The target was the serine-protein kinase RsbW from the Bacteroidota/Chlorobiota group.

Target sequence: MEKINKIRVSSSTKNLAKLRNFIEKNAIDSGIDDSTINQIIMSVDEACTNIIKHAHKFNENETIDVETKSDKGQFKIILMYKGKGFDPNDLSSPDMKEYFNNFKVGGLGVPIMKKFMNKIEYVRLNSDKNFLTLIKYL

Starting nanobody, numbered sequentially along the chain: DVQLQESGGGLVQAGGSLRLSCAASGSTLSDGYVGWWRQAPGKEREFVARIFDGRYTFLADSVKGRFTISIDSAENTLALQMNRLKPEDTAVYYCFAIFDRDYWGQGTQVTVSS

Predicted starting complex, target first:
């Protein structure tokens, strides 16, 4: 039995409820308060919605692998997915207000992730694997 | 197939309130990413509010503190309670949802007179 917290969900908004429950449990087990848990969940929801729409194009046969880690005063959520990636740090220029006015459904999650998470890391391996890490300082 | 139908728009004086409703058929709103966008005359469509799972909400800064978004699971409706309305809130308000693709309602007009 591993203590590493991992889950795989199919790429569908219907399956995000399982992911939310998984993250909530692991955050509670790490001693994180309810307000911070809600910020983390909203950030994960936006990240996964972007993956579903842009990387997977609503193909429910695709999957999102999610791992949580809690160490060194940080809580990390690592999202691994195949397909077209997006680097939230390359989108840093738009004003948040202007972003919502100009980036309709296709781009709505990045300001939320940047608002609630202390650090966002993105790594693309080869041409087909993406790792998006959302980091909350505790 | 999913269909979204807005209602509750109309003419209201500044400072007043309106409640918009979006009825959904063909899917369960609490399973999706659902919300409201608006479009004022001569402007691009702008985000207003969204909700996941009936509880995880986010509102645009321009409406925060004045608008509330919620889902009535029994009726399968999405609501936008709009308080302390300003002339700048005048727009066509669109319900939207993301399930297996993007879905948009036809819009409902909100007009706030000064």
């Amino acid at each position: 039995m591993e203590k590493i917290n991992k889950i795989r969900v199919s790429s569908s908004t219907k399956n995000l409820a399982k992911l939310r429950n998984f993250i909530e449990k692991n955050a509670i087990d790490s001693g994180i308060d309810d307000s911070t848990i809600n910020q983390i969940i909203m950030s994960v929801d936006e990240a996964c919605t972007n993956i579903i729409k842009h990387a997977h194009k609503f193909n429910e046969n695709e999957t999102i692998d999610v791992e949580t880690k809690s160490d060194k005063g940080q809580f990390k959520i690592i999202l691994m997915y195949k397909g077209k990636g997006f680097d939230p740090n390359d989108l840093s220029s738009p004003d948040m207000k202007e972003y919502f006015n100009n980036f309709k459904v296709g781009g709505l999650g990045v300001p939320i992730m940047k608002k609630f998470m202390n650090k966002i890391e993105y790594v693309r391996l080869n041409s087909d694997k993406n790792f998006l890490t959302l980091i909350k300082y505790l | 197939d999913v269909q979204l139908q807005e209602s509750g728009g109309g003419l209201v004086q500044a400072g007043g309130s309106l409640r918009l409703s979006c009825a959904a058929s063909g899917s369960t709103l609490s399973d999706g990413y659902v919300g409201w966008w608006r479009q004022a005359p001569g402007k691009e469509r702008e985000f207003v509010a969204r909700i996941f799972d009936g509880r995880y909400t986010f509102l645009a800064d321009s409406v925060k503190g004045r608008f509330t978004i919620s889902i009535d699971s029994a009726e399968n409706t999405l609501a936008l309670q709009m308080n302390r309305l300003k002339p700048e809130d005048t727009a066509v308000y669109y319900c939207f949802a993301i399930f297996d693709r993007d879905y948009w309602g036809q819009g409902t007009q909100v007009t706030v007179s000064s």

All structures and changes in binding described here were computed, not measured.

The first swap, Y56W, replaced a CDR2 tyrosine that lay against the target's Arg20, Ile41 and Met42. No effect on affinity was predicted, and the starting design remained the parent. Trp56 kept Arg20 and Ile41 but not Met42, and CDR1 lost contacts with target Thr13 and Thr49. Either aromatic ring apparently served here.

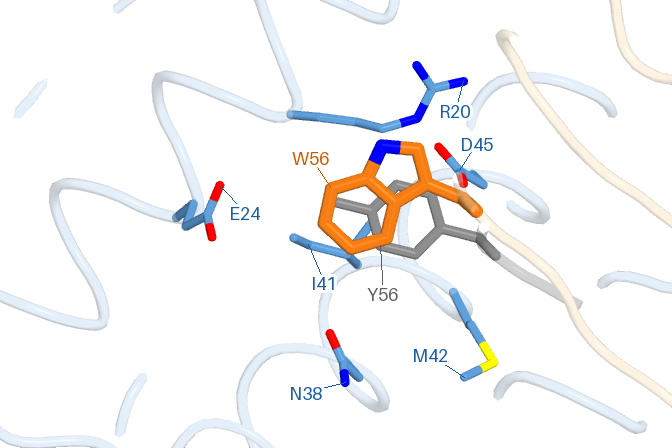
Y56W, with the old side chain in gray, the new one in orange and target residues including Arg20, Ile41 and Met42 in blue. Only one of the repeated predictions is pictured each time, with dashes for its possible hydrogen bonds; the text follows the consensus of the predictions, so the two can differ.

Y56D put a short acid in place of the same tyrosine. The outcome was a predicted loss of binding. The variant could not be placed reliably on the target, but a carboxylate would plausibly make poor cover for the nonpolar Ile41 and Met42.

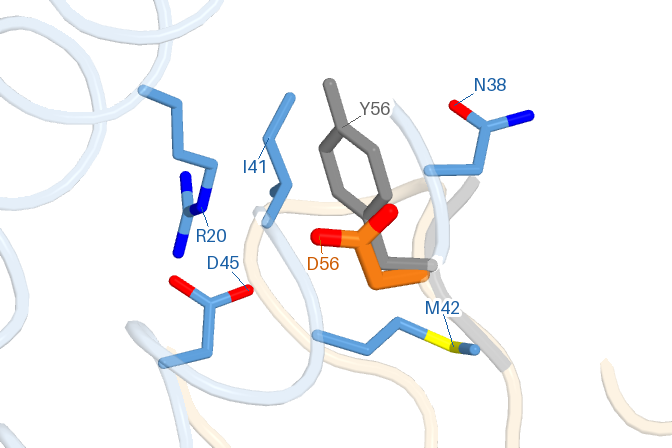
Y56D laid onto the parent's pose, near target Arg20, Ile41 and Met42.

F52H changed the CDR2 ring resting on the target's Arg20 and Asp45. It was neutral for computed binding and was not kept. His52 stayed against both residues and hydrogen-bonded to each, while binder Asp31 lost its backbone hydrogen bond to target Thr13. The new bonds may only have repaid the cost of taking polar groups out of water.

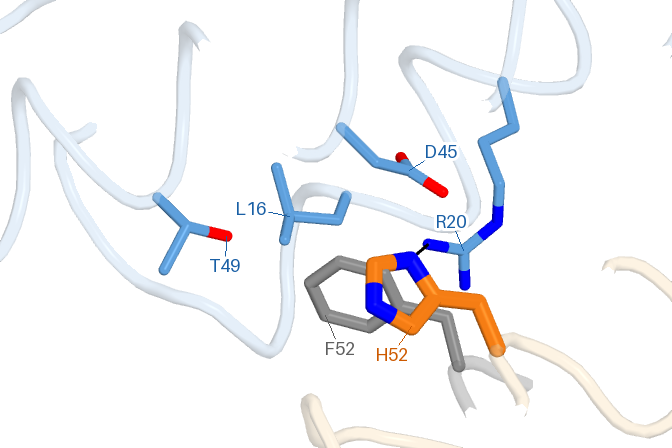
F52H beside target Leu16, Arg20, Asp45 and Thr49.

S30N altered a CDR1 serine with no lasting target contact. The predicted effect on affinity was beneficial, and this variant became the parent. Asn30 made no stable contact either. Elsewhere, binder Phe52 gained target Ile41 and binder Tyr56 left target Arg20, shifts that did not clearly explain the gain.

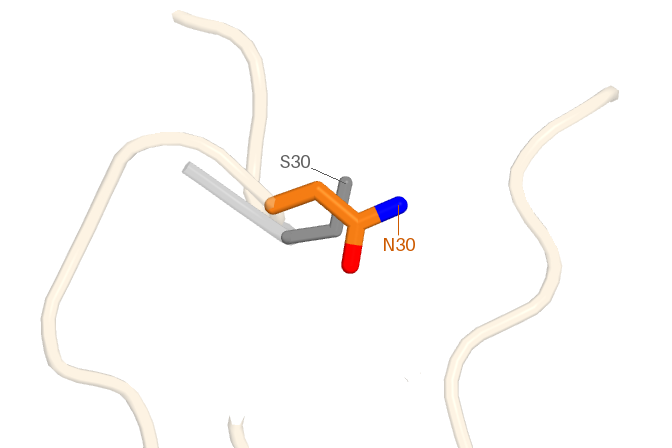
S30N, with no target residue near enough to be drawn.

Y33N, I98E and D100N came together. Tyr33 in CDR1 had hydrogen-bonded to target Glu46 and lain against it and Thr49; in CDR3, Ile98 had rested on the target's Phe58, which Asp100 only grazed. The result was a large loss of predicted binding, with no dependable model of the complex. Removing a ring and putting charge beside Phe58 could both have hurt, though neither was tested alone.

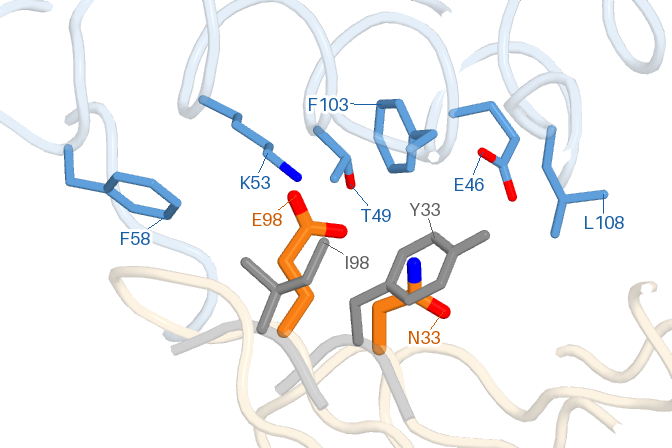
Y33N and I98E laid onto the parent's pose, near target Glu46, Thr49, Lys53 and Phe58.

The next variant combined R55V, F58Y and F99L. In CDR2, Arg55 had formed a salt bridge with target Glu24, and the binder's own Phe58 had covered target Met42, Ile112 and Phe116. Phe99 in CDR3 had merely brushed target Thr13 and Phe58. The set was strongly unfavorable for modelled binding, and its pose was uncertain. The missing charge pair or a hydroxyl on a hydrophobic patch might have been responsible.

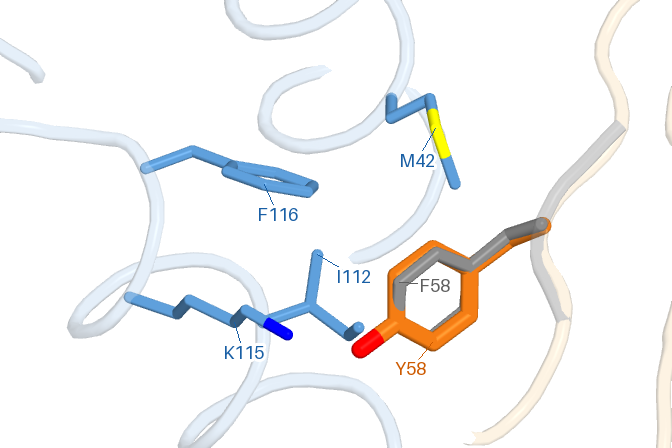
F58Y laid onto the parent's pose, beside target Met42, Ile112, Lys115 and Phe116.

D102W replaced the CDR3 aspartate that was salt-bridged to target Lys53. The expected effect on affinity was severely detrimental. No trustworthy pose emerged, so I could only infer that the cause was the lost charge, the added bulk or both.

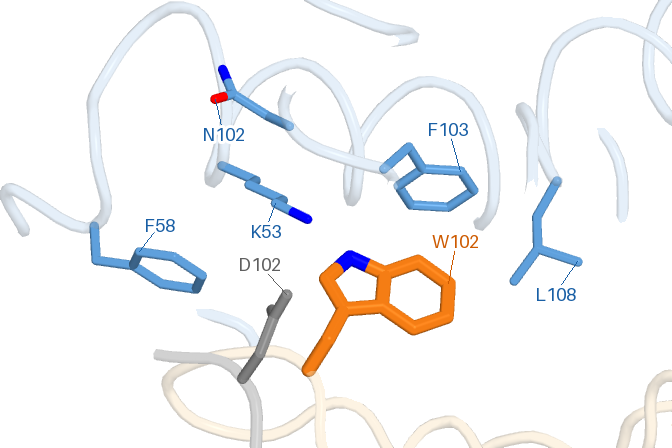
D102W with target Lys53, Phe58, Phe103 and Leu108.

T57A trimmed a CDR2 threonine in glancing contact with target Asn38 and Met42. It brought no real change in predicted binding, and the parent stood. Ala57 still skimmed Met42, while binder Phe52 came away from target Ile41 and Met42. The threonine side chain seemed to contribute little in this parent.

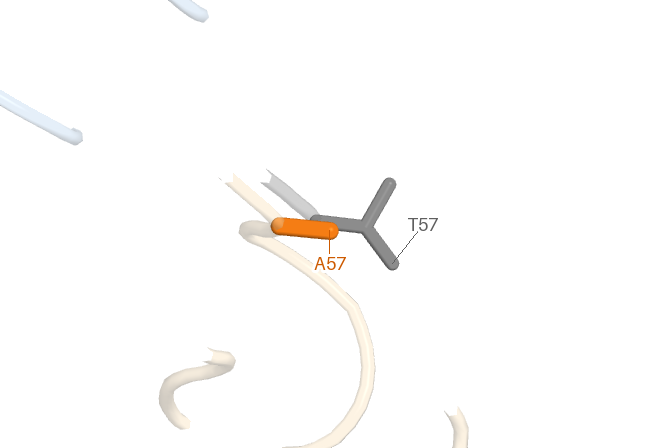
T57A, with no target residue close enough to show.

Y56W returned alongside F58N and I98M. In the parent, Tyr56 hydrogen-bonded to target Glu24 and touched Ile41, binder Phe58 covered target Met42, Ile112 and Phe116, and Ile98 met the target's Phe58. The combination was favorable for predicted binding, and all three swaps were carried forward.

Trp56 spread over target Glu24, Ile37, Asn38 and Ile41, whereas Asn58 retained only Met42. Met98 reached target Thr49 and Lys53 as well as Phe58, and made a backbone hydrogen bond with Thr13. The broad indole and flexible methionine may have outweighed the packing that Asn58 gave up. Y56W alone had been neutral in the starting design, however, and no single swap could be credited.

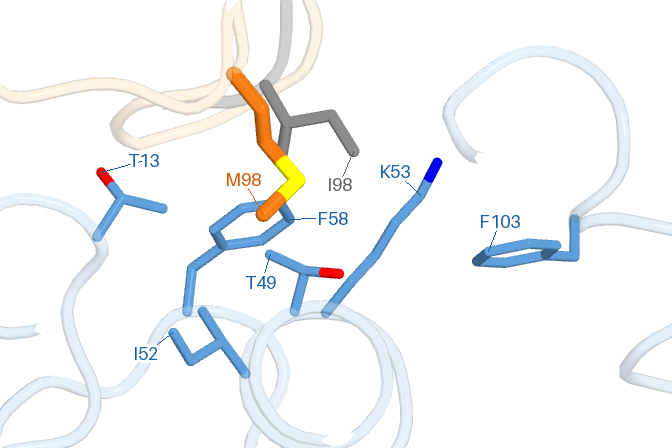
I98M among target Thr13, Thr49, Lys53 and Phe58.

D53Y exchanged a CDR2 aspartate that lay against target Arg20 and paired with its charge. The outcome was a steep fall in computed binding. The complex could not be modelled with confidence, but tyrosine cannot form that salt bridge, and its ring may also have crowded the helix.

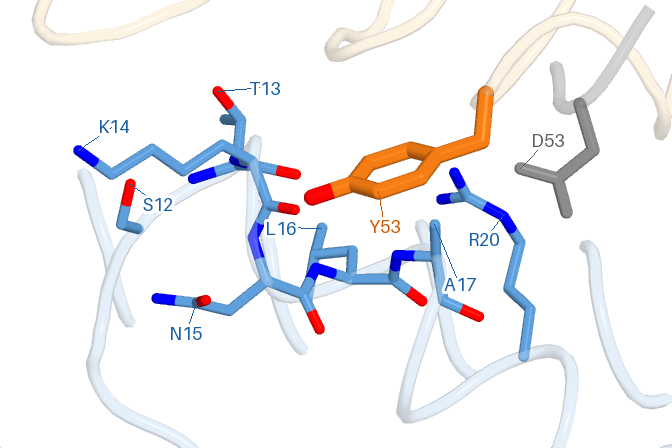
D53Y laid onto the parent's pose, near target Thr13, Lys14, Ala17 and Arg20.

F52S removed the CDR2 ring, which by now sat on target Arg20 and Ile41. The predicted effect on affinity was highly beneficial, making this variant the parent. Ser52 still touched Arg20 and hydrogen-bonded to target Asp45, while binder Asp53 and Asn58 gained target Ala17 and Phe116, respectively. Histidine had also bonded to Asp45 in an earlier parent without benefit, so small size probably mattered too, perhaps by letting the loop settle closer.

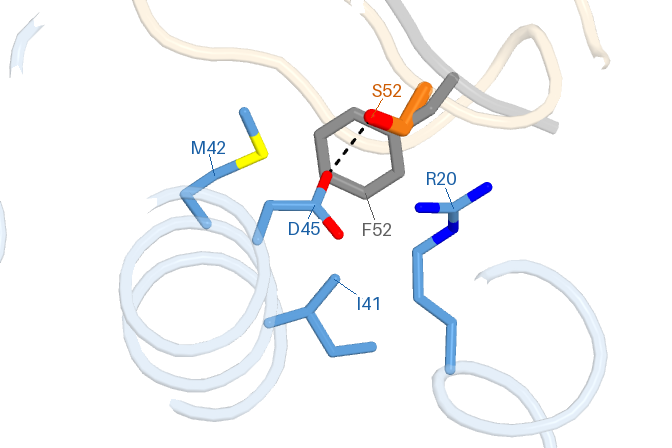
F52S beside target Arg20, Ile41, Met42 and Asp45.

G32N, S52D and R55Y changed a CDR1 glycine that grazed target Thr13, the new serine bonded to target Asp45, and the arginine paired with target Glu24. Together they were very unfavorable for predicted binding and gave no reliable pose. An acid facing Asp45 and the loss of the Glu24 salt bridge were both plausible causes.

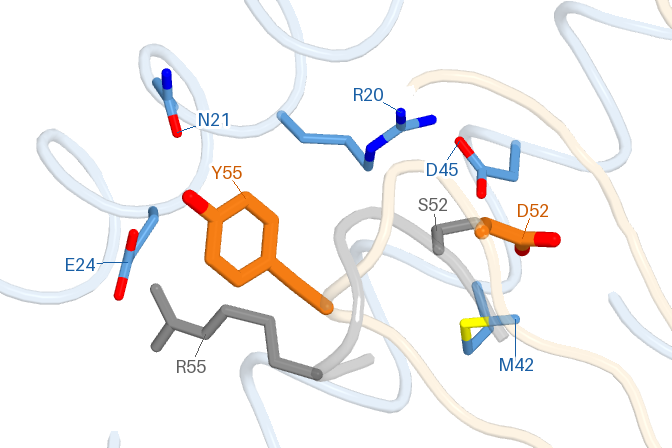
S52D and R55Y laid onto the parent's pose, near target Arg20, Glu24 and Asp45.

D102G stripped away the CDR3 side chain paired with target Lys53. Its effect on modelled affinity was sharply detrimental, and the binder's placement was again uncertain. Glycine may have loosened the loop, but since tryptophan had fared similarly, the simplest reading was that the carboxylate itself mattered.

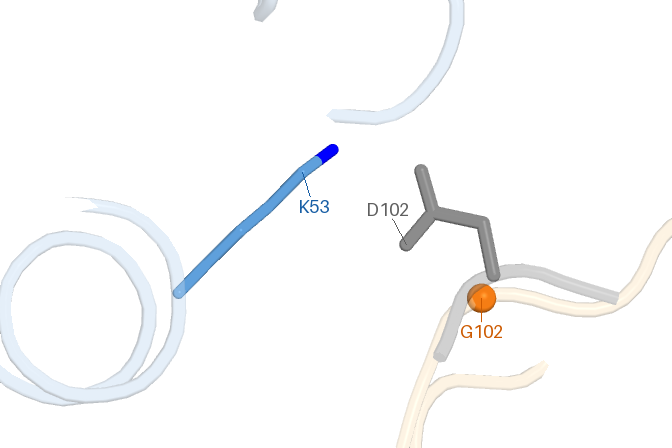
D102G laid onto the parent's pose, with target Lys53.

S52W put an indole where serine had touched target Arg20 and bonded to Asp45. The result was a major loss of predicted binding. Trp52 lay against target Arg20, Ile41 and Met42 but lacked the hydrogen bond. Binder Arg45 and Asp53 lost target Val105 and Ala17, respectively, and Thr57 lost a backbone hydrogen bond with target Asn38. The large ring seemed to win its own contacts at the expense of the wider fit.

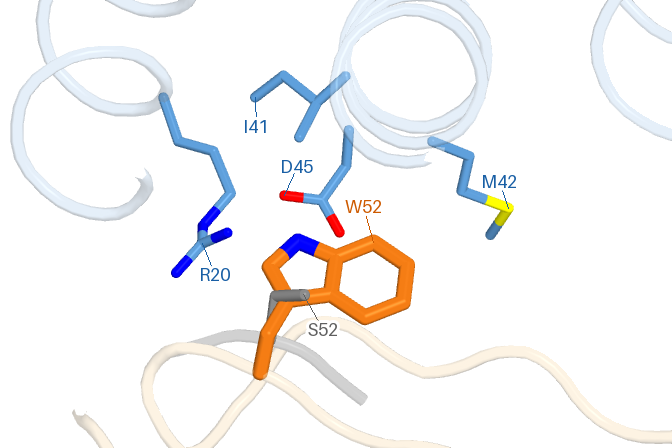
S52W with target Arg20, Ile41, Met42 and Asp45.

N30S, D31N and R55G followed. Asn30 had lightly touched target Arg20, Asp31 had held target Thr13 and Lys14 through backbone hydrogen bonds, and Arg55 had paired with target Glu24. The trio was markedly unfavorable for computed binding. Ser30 and Asn31 preserved the old contacts, but Gly55 held nothing. Binder Ser52 lost its bond to target Asp45 and Asp53 its packing on Arg20, although framework Trp37 gained target Gly107. I suspected the missing salt bridge, but undoing S30N could also have contributed.

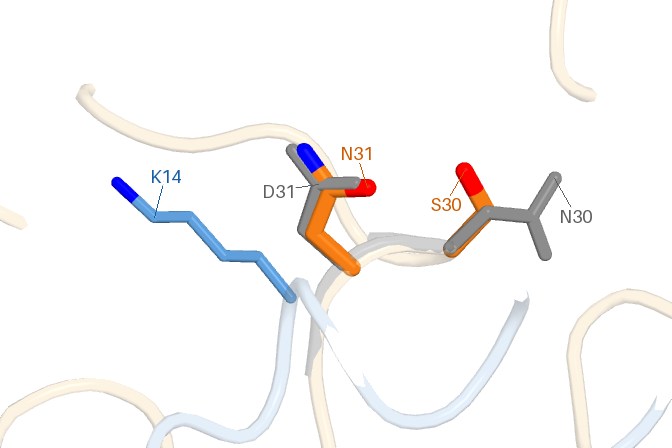
D31N and N30S with target Lys14.

Y33W, R50G and N58R were tried together. Tyr33 had engaged target Glu46 and Thr49, Arg50 in CDR2 had lain on target Met42 while bridging Asp45 and Glu46, and Asn58 had touched target Met42 and Phe116. The predicted effect on affinity was heavily detrimental, with no convincing pose. Depriving two target acids of their countercharge was a likely cost, though the two larger side chains may also have fitted poorly.

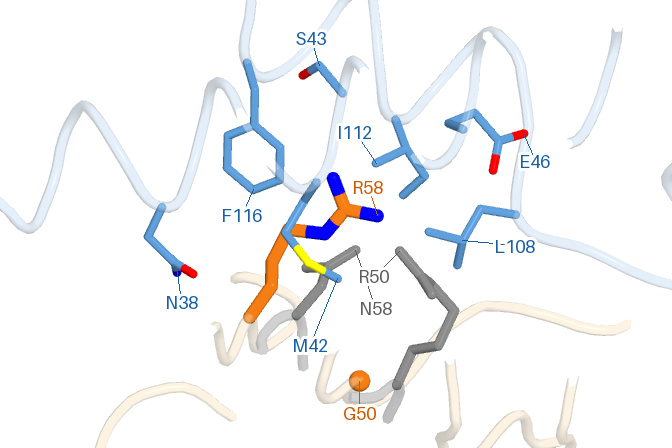
N58R and R50G near target Met42, Glu46, Ile112 and Phe116.

Another variant carried D53F, T57V and D100T. Asp53 had touched target Ala17 and paired with Arg20, Thr57 had made a backbone hydrogen bond with target Asn38, and Asp100 had skimmed target Phe58. The outcome was a large drop in expected binding, and the pose was unresolved. This echoed D53Y, consistent with a need for the acid, although the other swaps could not be excluded.

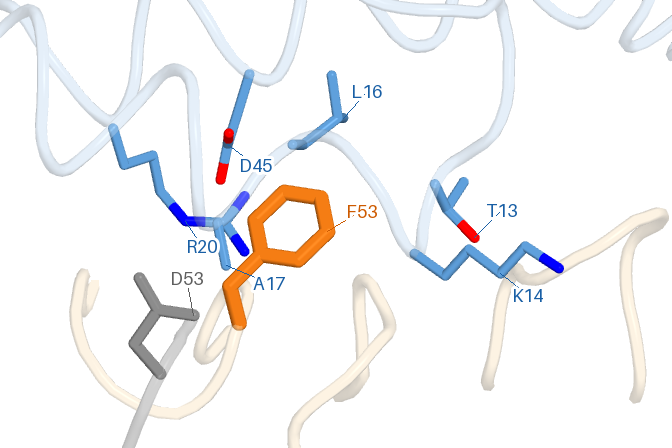
D53F laid onto the parent's pose, near target Thr13, Ala17 and Arg20.

S52F, W56Y and N58L restored two original CDR2 rings and added a leucine. Ser52 had contacted target Arg20 and Asp45, Trp56 had covered target Glu24, Ile37, Asn38 and Ile41, and Asn58 had met target Met42 and Phe116. The set was strongly unfavorable for predicted binding.

Phe52 lay on target Leu16, Arg20, Asp45 and Thr49 without serine's hydrogen bond, Tyr56 on Arg20 and Ile41, and Leu58 on Ile112 and Phe116. Binder Met98 gained packing on target Thr13, but Asp31 lost its hold on Thr13 and Lys14. As with S52W, bulk at position 52 may have disturbed contacts some distance away.

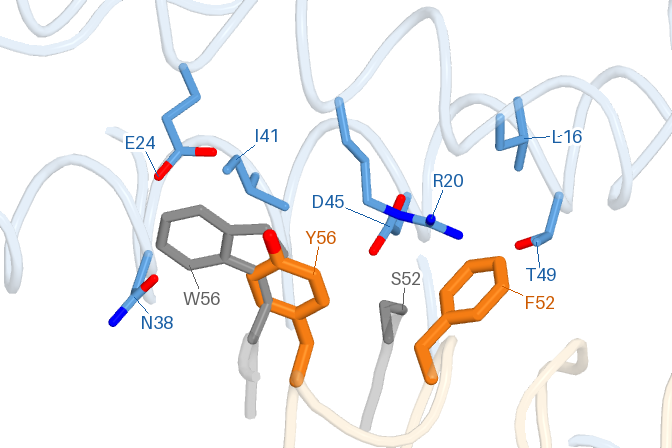
W56Y and S52F among target Arg20, Glu24, Ile41 and Asp45.

The best design overall carried S30N, F52S, Y56W, F58N and I98M. Its interface was modelled with confidence, and it was predicted to bind far better than the starting nanobody.

Final sequence: DVQLQESGGGLVQAGGSLRLSCAASGSTLNDGYVGWWRQAPGKEREFVARISDGRWTNLADSVKGRFTISIDSAENTLALQMNRLKPEDTAVYYCFAMFDRDYWGQGTQVTVSS

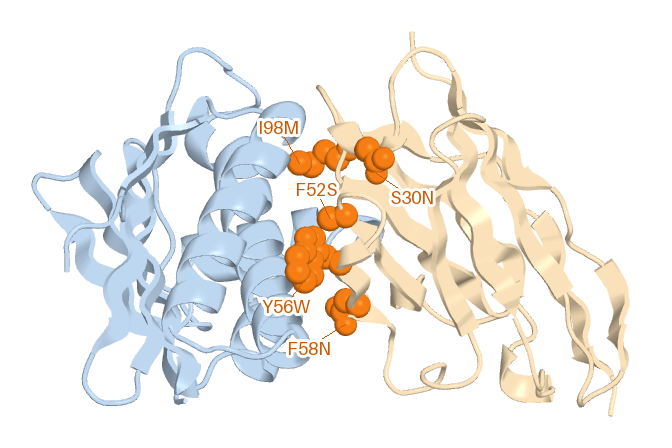
The whole final complex, with the target in pale blue, the binder in pale orange and side chains that differ from the start as orange spheres.

Against RsbW, the predictions favored a binder that answered the charges on the target's helices: Asp53 for target Arg20, Asp102 for Lys53, Arg55 for Glu24, and Arg50 for Asp45 and Glu46. Single swaps supported the two aspartates. The arginines, like Tyr33 against target Glu46 and Thr49, were only changed in combination, so their importance was less certain.

They also favored a small hydrogen-bonding serine at binder position 52, facing target Asp45, and an aromatic ring at 56 over target Ile41. Trp56, Asn58 and Met98 helped as a group, with the methionine lying across target Thr49, Lys53 and Phe58, while Asn30 helped for no evident reason. Around these, Asp31 held target Thr13 and Lys14, and the unchanged framework residues Trp37, Arg45, Phe47 and Trp104 covered target Val105, Gly106 and Leu108. The predictions argued against bulk at binder position 52, an acid at 56, and giving up any of the tested salt bridges.